Scientist: The target is a bacterial ChsH2 C-terminal OB-fold domain-containing protein: MSRRAPHLTHERTYFMSEENAASGPLPVVDFLKLPEGGDPFLEGHKCSSCDAVYLGERKACSKCGARGTIEATKLANTGTLYVYSIVHRSFPGIEVPYVSAIVDLDGGGTVKGNLINVEADPEKIEFGMPVEVVYKDALGRKDREGNSYLSYFFQPRS

The starting nanobody is: QVQLVETGGGLVQAGGSLRLSCAASGNTRSIYIMGWFRQAPGKQRELVAAINDDGDTDYADSVKGRFTISRDNTKGSVYLQMNSLKPEDTAVYYCAAGNLLILIDFWRYWGRGTQVTVSS

The two are predicted to dock like this:
């Protein structure tokens, strides 16, 4: 269920901005970037001293201890499946089964996400299989203000 | 950017009742689900009850019929009414909130917890 029932309110929706709807969806996480006029991408933060890559901002590198070496970088859209779990029972409003995955992106960055476009069956999913990042609507869900969201997913790369 | 503050914990005799409250503040627009977890000493943290924006609920088997989760959508608050309390309900109770827009960091925000102690 992705919609509120706005017909029950007689108040003008002036404060519910159509600019958000007209400007497209919001990103589900801070490291998913939606540049104007460009393609979505995942942003990492790379240490210029040791090449460690993180998803969140950091003042100091957790691997080598250097400070002032962390800079934003675009993460690759390809990688390999590190681990996965098939989730058969979840919380209210969540369709099951789904595949939770951890992916090692080419060039750095370890990212959690859902693996889609594959049967949720251990016989169809292999450790180390090649995957790619795809960007899709966040499962048709909206927030309480009616904004749509763009998410990232992994899928098999043939 | 979301803070969760629990209130309502305390010491209560077996058979008694407590009502826990959790207030959410900050950028709460993407929260779809809220719930209560508990952790007794030496035990793993377990889900007690959850409620989503549509009012669907889920309960641990050990609390069904005794605990009721509810929420006030206008305040962004969630409540846990705990009746017929037993000593085994003794635990720290944590409010949690989830962003269901991605299925991998489900319970993203957590309160600091409130102690519930049920004496015989």
């Amino acid at each position: 269920m992705s919609r509120r029932a706005p017909h029950l309110t007689h108040e003008r929706t002036y404060f519910m901005s159509e600019e958000n709807a007209a400007s497209g969806p919001l990103p589900v996480v801070d490291f998913l970037k939606l540049p104007e006029g460009g393609d979505p991408f995942l942003e990492g933060h790379k240490c210029s001293s040791c090449d460690a890559v993180y998803l969140g901002e950091r003042k100091a590198c957790s691997k080598c201890g250097a400070r002032g070496t962390i800079e934003a970088t675009k993460l690759a859209n390809t990688g390999t499946l590190y681990v996965y779990s098939i989730v058969h029972r979840s919380f209210p409003g969540i369709e099951v089964p789904y595949v939770s995955a951890i992916v090692d992106l080419d060039g750095g960055g370890t990212v959690k996400g859902n693996l889609i476009n594959v049967e949720a069956d251990p016989e169809k999913i292999e450790f180390g299989m090649p995957v790619e990042v795809v960007y899709k609507d966040a499962l048709g869900r909206k927030d309480r203000e009616g904004n749509s969201y763009l998410s990232y997913f992994f899928q098999p790369r043939s | 950017q979301v803070q969760l503050v629990e209130t309502g914990g305390g010491l209560v005799q077996a058979g008694g009742s407590l009502r826990l409250s959790c207030a959410a503040s900050g950028n709460t627009r993407s929260i779809y689900i809220m719930g209560w977890f508990r952790q007794a000493p030496g035990k793993q943290r377990e889900l007690v009850a959850a409620i989503n924006d549509d009012g669907d609920t889920d309960y641990a088997d050990s609390v069904k019929g005794r605990f009721t989760i509810s929420r006030d959508n206008t305040k962004g608050s969630v409540y846990l009414q705990m009746n017929s309390l037993k000593p085994e309900d003794t635990a720290v109770y944590y409010c949690a909130a989830g962003n269901l827009l991605i299925l991998i960091d489900f319970w993203r925000y957590w309160g600091r917890g409130t102690q519930v102690t049920v004496s015989s």

Numbering each chain sequentially, where do they meet?

Colleague: The nanobody's CDR3 lies against target strands around Y98 and K112 to N114. Target loops carrying V28, F91 to I94, and R141 to Y149 complete the site. All structures and effects here are predicted; none is measured.

Scientist: Does R29->Y + F106->P sacrifice binding strength?

Colleague: Yes, predicted strength is sacrificed. R29 originally touches target D143 to E145, and F106 meets target F91 and I94. The variant cannot be placed reliably, so contacts cannot assign blame.

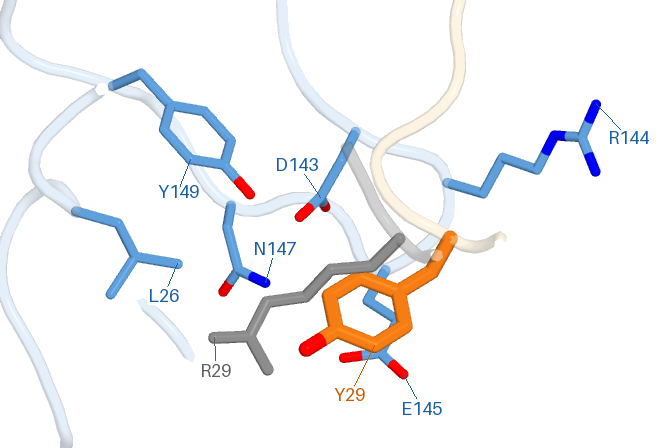
R29->Y near target D143 to E145, with the old side chain gray, the new orange and target residues blue. In every panel, a dashed line is a polar contact in that particular model; the text follows the consensus of the predictions, so the two can differ.

Scientist: Does D56->E weaken binding?

Colleague: No, predicted binding looks unaffected. Either acid only grazes target P92, so the starting sequence remains the working design.

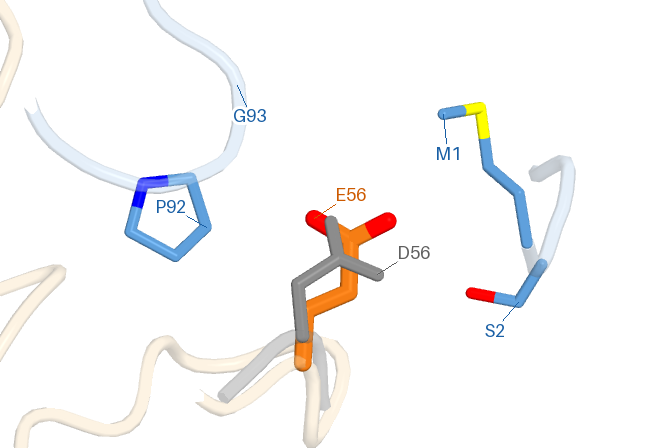
D56->E beside target P92 and G93.

Scientist: Does N52->M + L100->P compromise binding relative to the working design?

Colleague: Yes, it is predicted to. Originally, N52 hydrogen-bonds to the target's P92 backbone and L100 rests against its I94 and R141. Proline might distort CDR3, but no dependable pose emerges.

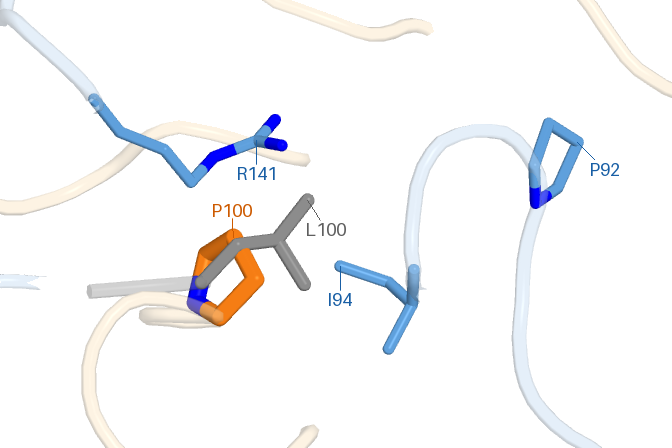
L100->P near target I94 and R141.

Scientist: Is the S30->M + I104->Y variant an improvement?

Colleague: Yes, a predicted improvement, and it becomes the working design. M30 settles against target Y149, which serine only brushes. Y104 keeps target K112 and G113, adds N114 and hydrogen-bonds to Y152. Longer reach may help, but the pose also shifts, and neither replacement is isolated.

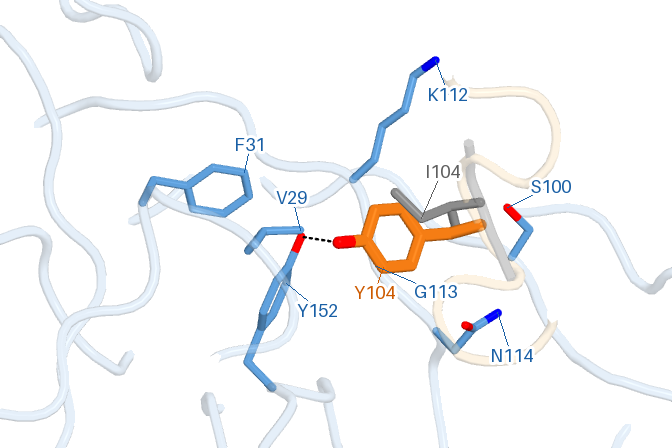
I104->Y among target K112, N114 and Y152.

Scientist: Does F106->W sacrifice binding strength?

Colleague: Yes, modelled strength drops. Tryptophan keeps target I94 and hydrogen-bonds to Y98, but leaves F91. The larger ring may fit less comfortably.

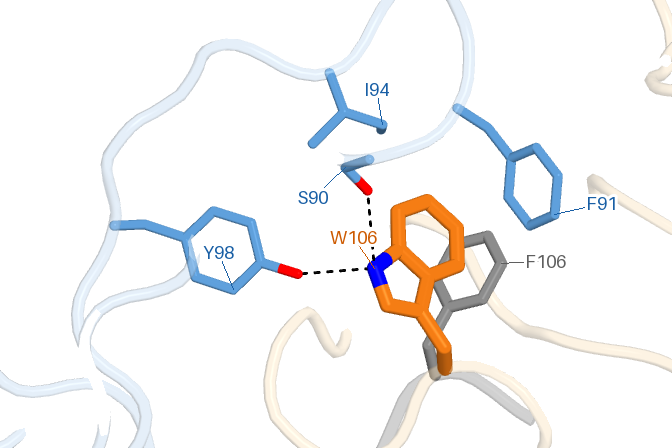
F106->W near target F91, I94 and Y98.

Scientist: Does R29->Y + D53->Q weaken binding?

Colleague: Yes, in the prediction it does. Two salt bridges disappear, R29 to target D143 and D53 to target R144. The neutral replacements still touch this loop, suggesting that it favors complementary charges.

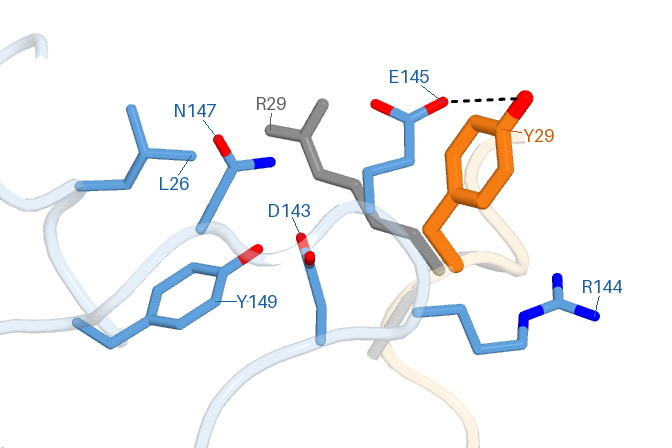
R29->Y beside target D143, R144 and E145.

Scientist: Does M30->I + Y104->V compromise binding?

Colleague: No, it is predicted to match the working design, which stays. I30 keeps target Y149. Valine loses the hydrogen bond to target Y152, perhaps offset by new contacts, including a salt bridge from binder D105 to target K112.

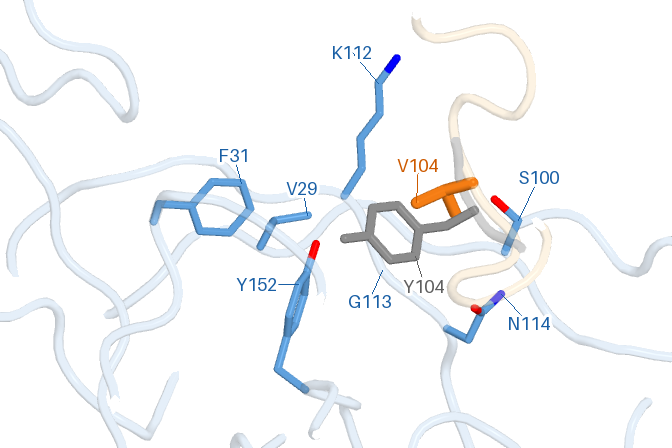
Y104->V among target S100, K112 and Y152.

Scientist: Is the R29->W + L101->W variant an improvement?

Colleague: No, a predicted step backward. W101 adds hydrogen bonds to the target's A138 and R141 backbone, but W29 retains only target E145. Losing arginine's salt bridge and hydrogen bonds may outweigh those additions.

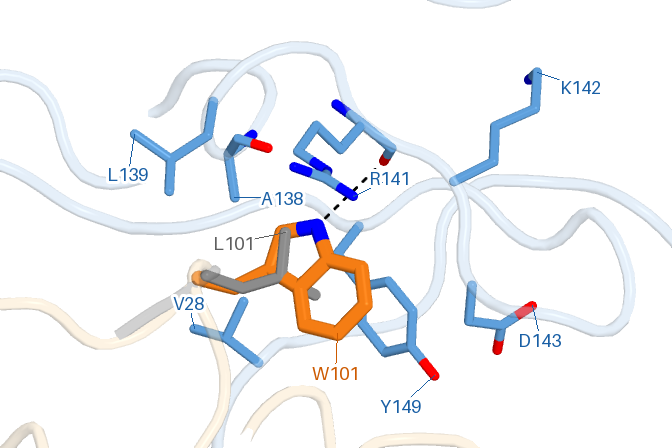
L101->W near target A138, R141 and Y149.

Scientist: Does I33->T + D58->E sacrifice binding strength?

Colleague: No, computed strength is preserved, though neither replacement is kept. Position 33 lets go of target F91, apparently a dispensable contact, while either acid at 58 only skims it.

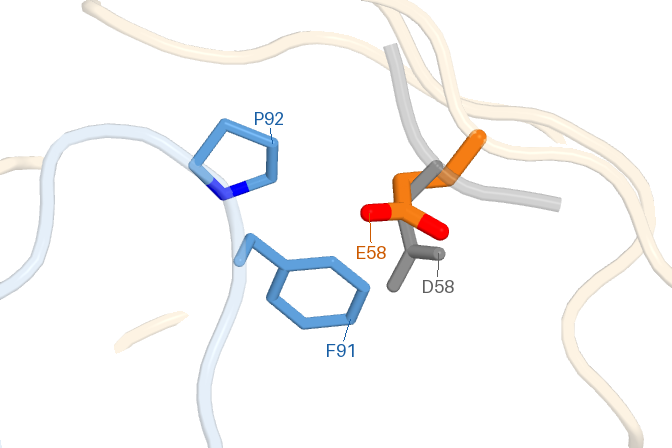
D58->E beside target F91 and P92.

Scientist: Does D56->I + L101->M weaken binding?

Colleague: No, it strengthens predicted binding, and both carry forward. I56 adds target F91 to its P92 contact, plausibly suiting those nonpolar rings better than an acid. Flexible M101 keeps leucine's partners and reaches target K142 and D143. Meanwhile, binder F106 and W107 leave target F91.

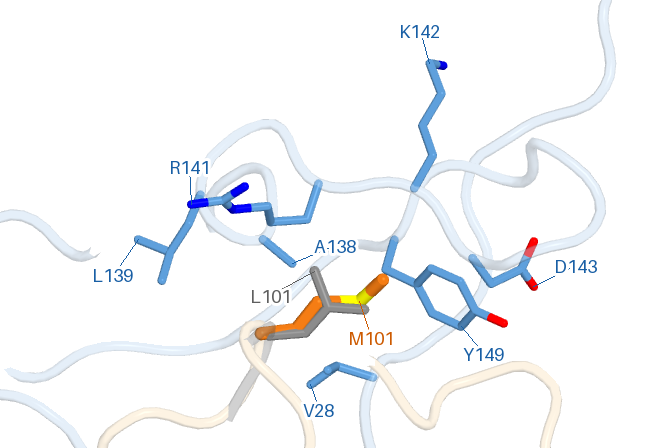
L101->M among target V28, K142, D143 and Y149.

Scientist: Does M30->F + D53->S compromise binding?

Colleague: Yes, modelled binding suffers. F30 keeps target Y149 but loses V28. Target R144 loses its salt bridge to binder D53 and backbone hydrogen bonds from binder R29 and I31, probably loosening that loop's attachment.

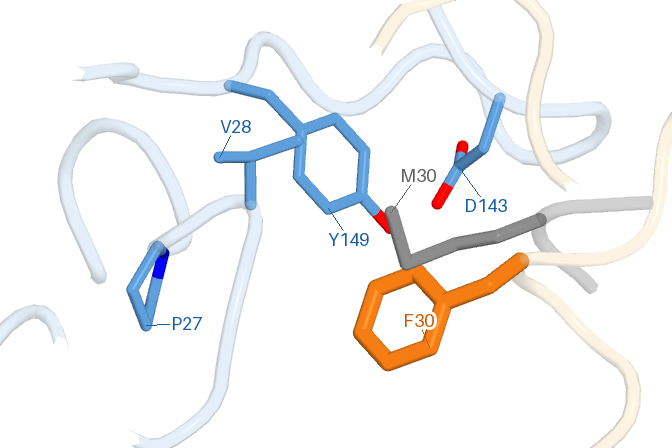
M30->F near target V28 and Y149.

Scientist: Is the Y104->N variant an improvement over the working design?

Colleague: No, it is predicted to be a step backward. Asparagine hydrogen-bonds to the target's K112 backbone but loses Y152. Binder R29's backbone bond to target R144 also goes, so the cause may extend beyond position 104.

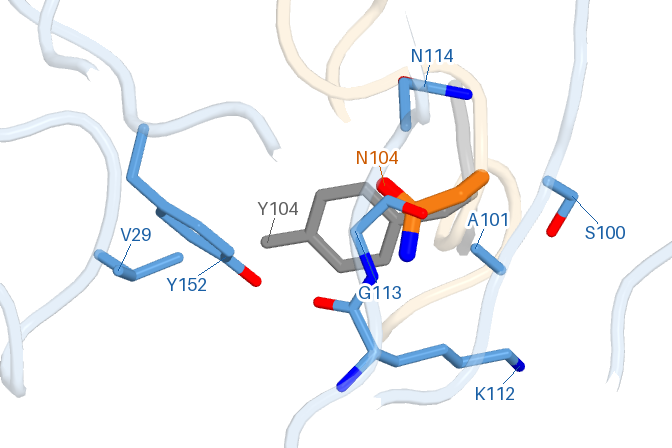
Y104->N among target K112, N114 and Y152.

Scientist: Does M101->L + Y104->I sacrifice binding strength?

Colleague: Yes, expected strength falls. Restoring these starting residues leaves L101 touching only target V28, and I104 without target N114 or Y152. Binder D53's salt bridge also breaks. Either replacement could contribute.

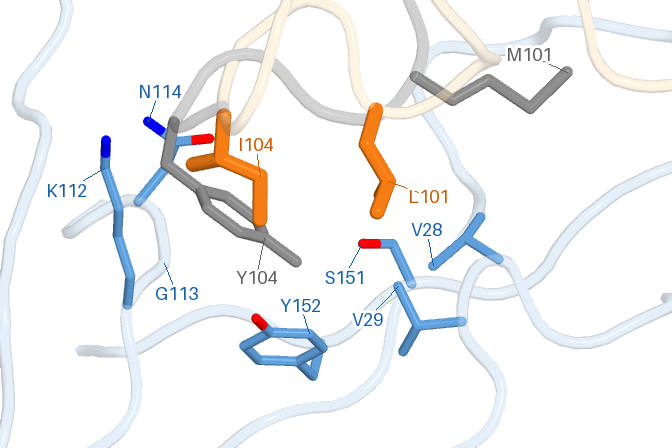
M101->L + Y104->I near target V28, N114 and Y152.

Scientist: Does T57->F + Y104->G weaken binding?

Colleague: No, computed binding looks unaffected, and the working design stays. Position 57 hardly reaches the target either way. Glycine loses tyrosine's packing but makes backbone hydrogen bonds to target S100 and N114, which may compensate. With binder R29 losing bonds too, contacts don't fully explain the tie.

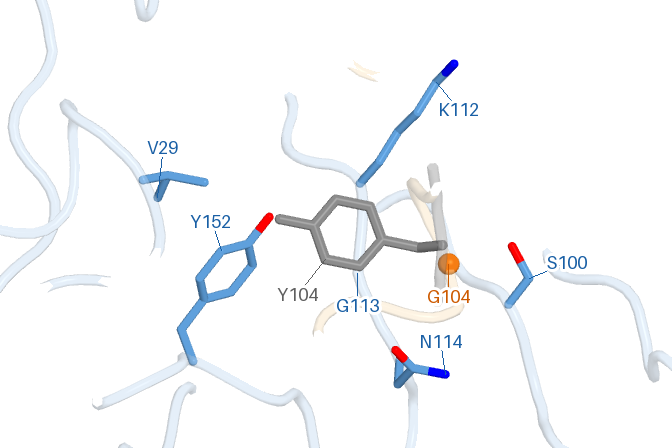
Y104->G beside target S100, N114 and Y152.

Scientist: Does M30->I compromise binding?

Colleague: No, predicted binding matches, and methionine stays. Isoleucine gives up target V28 but holds Y149, which seems sufficient here.

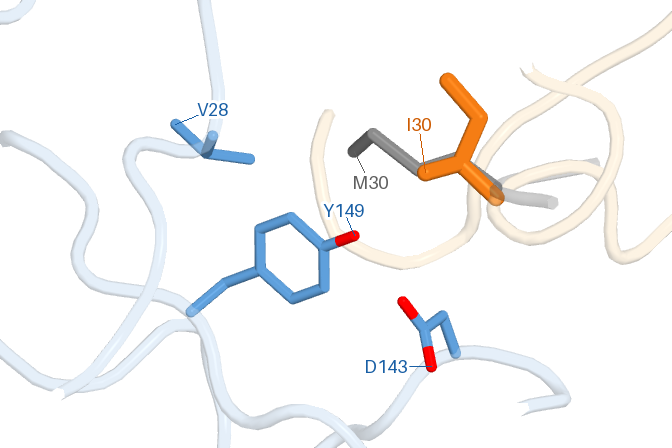
M30->I near target V28 and Y149.

Scientist: Is the N52->Y + T57->I variant an improvement?

Colleague: No, a modelled step backward. Y52 touches target F91 as asparagine does, while I57 makes no lasting contact. Binder I56 and D58 lose target F91, so tyrosine may crowd its neighbors.

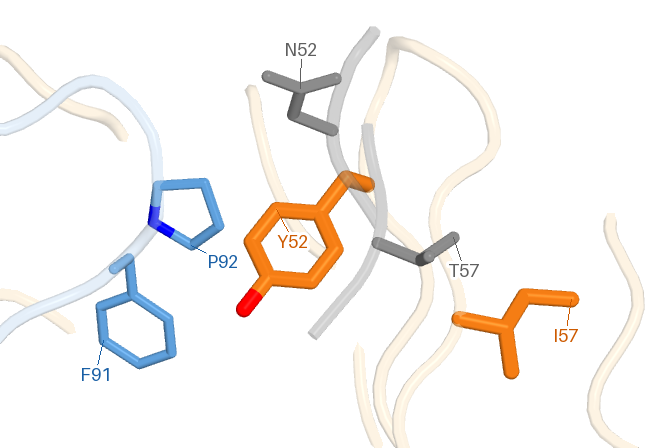
N52->Y + T57->I beside target F91 and P92.

Scientist: Does I33->W + I102->Y sacrifice binding strength?

Colleague: Yes, some predicted strength is lost. W33 adds target P92, and Y102 adds target V29 and a hydrogen bond to V28's backbone. However, binder N52 and I56 leave target F91, suggesting that added bulk displaces useful packing.

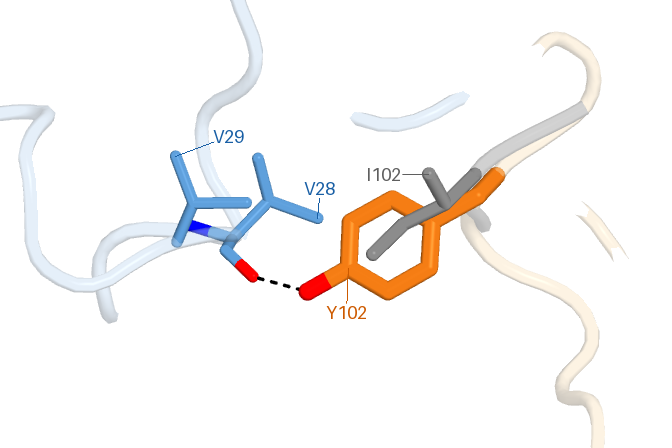
I102->Y near target V28 and V29.

Scientist: Does F106->L weaken binding?

Colleague: No, it strengthens modelled binding and is kept. In the working design F106 has no stable target partner, whereas leucine nestles against target I94. A smaller hydrophobic side chain apparently fits better.

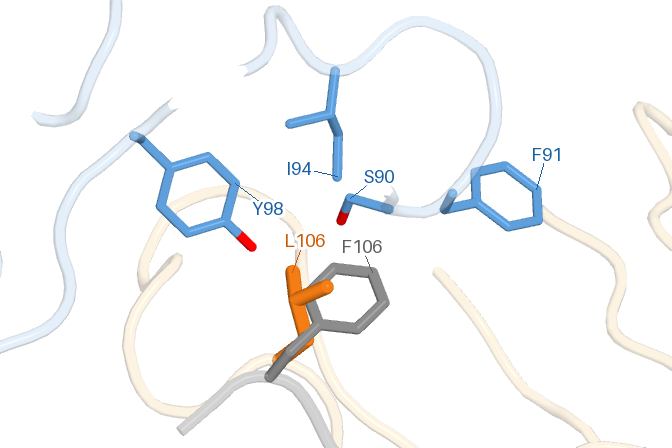
F106->L among target F91, I94 and Y98.

Scientist: Which design is best overall?

Colleague: The one carrying S30->M + D56->I + L101->M + I104->Y + F106->L: QVQLVETGGGLVQAGGSLRLSCAASGNTRMIYIMGWFRQAPGKQRELVAAINDDGITDYADSVKGRFTISRDNTKGSVYLQMNSLKPEDTAVYYCAAGNLMILYDLWRYWGRGTQVTVSS

It is predicted to bind far better than the start, with moderate confidence in its interface.

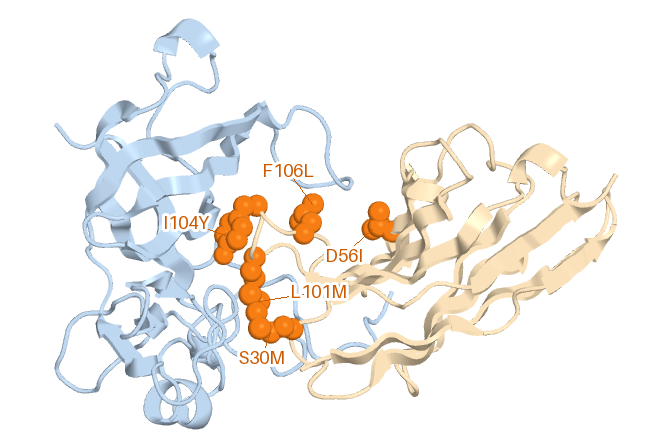
The final complex, target pale blue and binder pale orange, with replaced side chains as orange spheres.

Scientist: What does this target want from a binder?

Colleague: The predictions favor complementary charges at its charged loop: binder R29 against target D143, and binder D53 against target R144. Every variant replacing either fares worse, though always alongside another replacement.

Elsewhere they favor medium-sized hydrophobic side chains: methionine or isoleucine at 30 against target Y149, isoleucine at 56 against target F91, methionine at 101 spanning target V28 and the charged loop, and leucines at 100, 103 and 106 around target I94. Among the gains, only L106's is isolated. Tyrosine at 104 suits the target's strands, although valine and glycine hold level in paired variants with extra backbone hydrogen bonds.

The predictions argue against asparagine at 104 and tryptophan at 106. Less certainly, since these come in pairs, they disfavor prolines at 100 and 106 and bulky aromatics at 33, 52 and 102.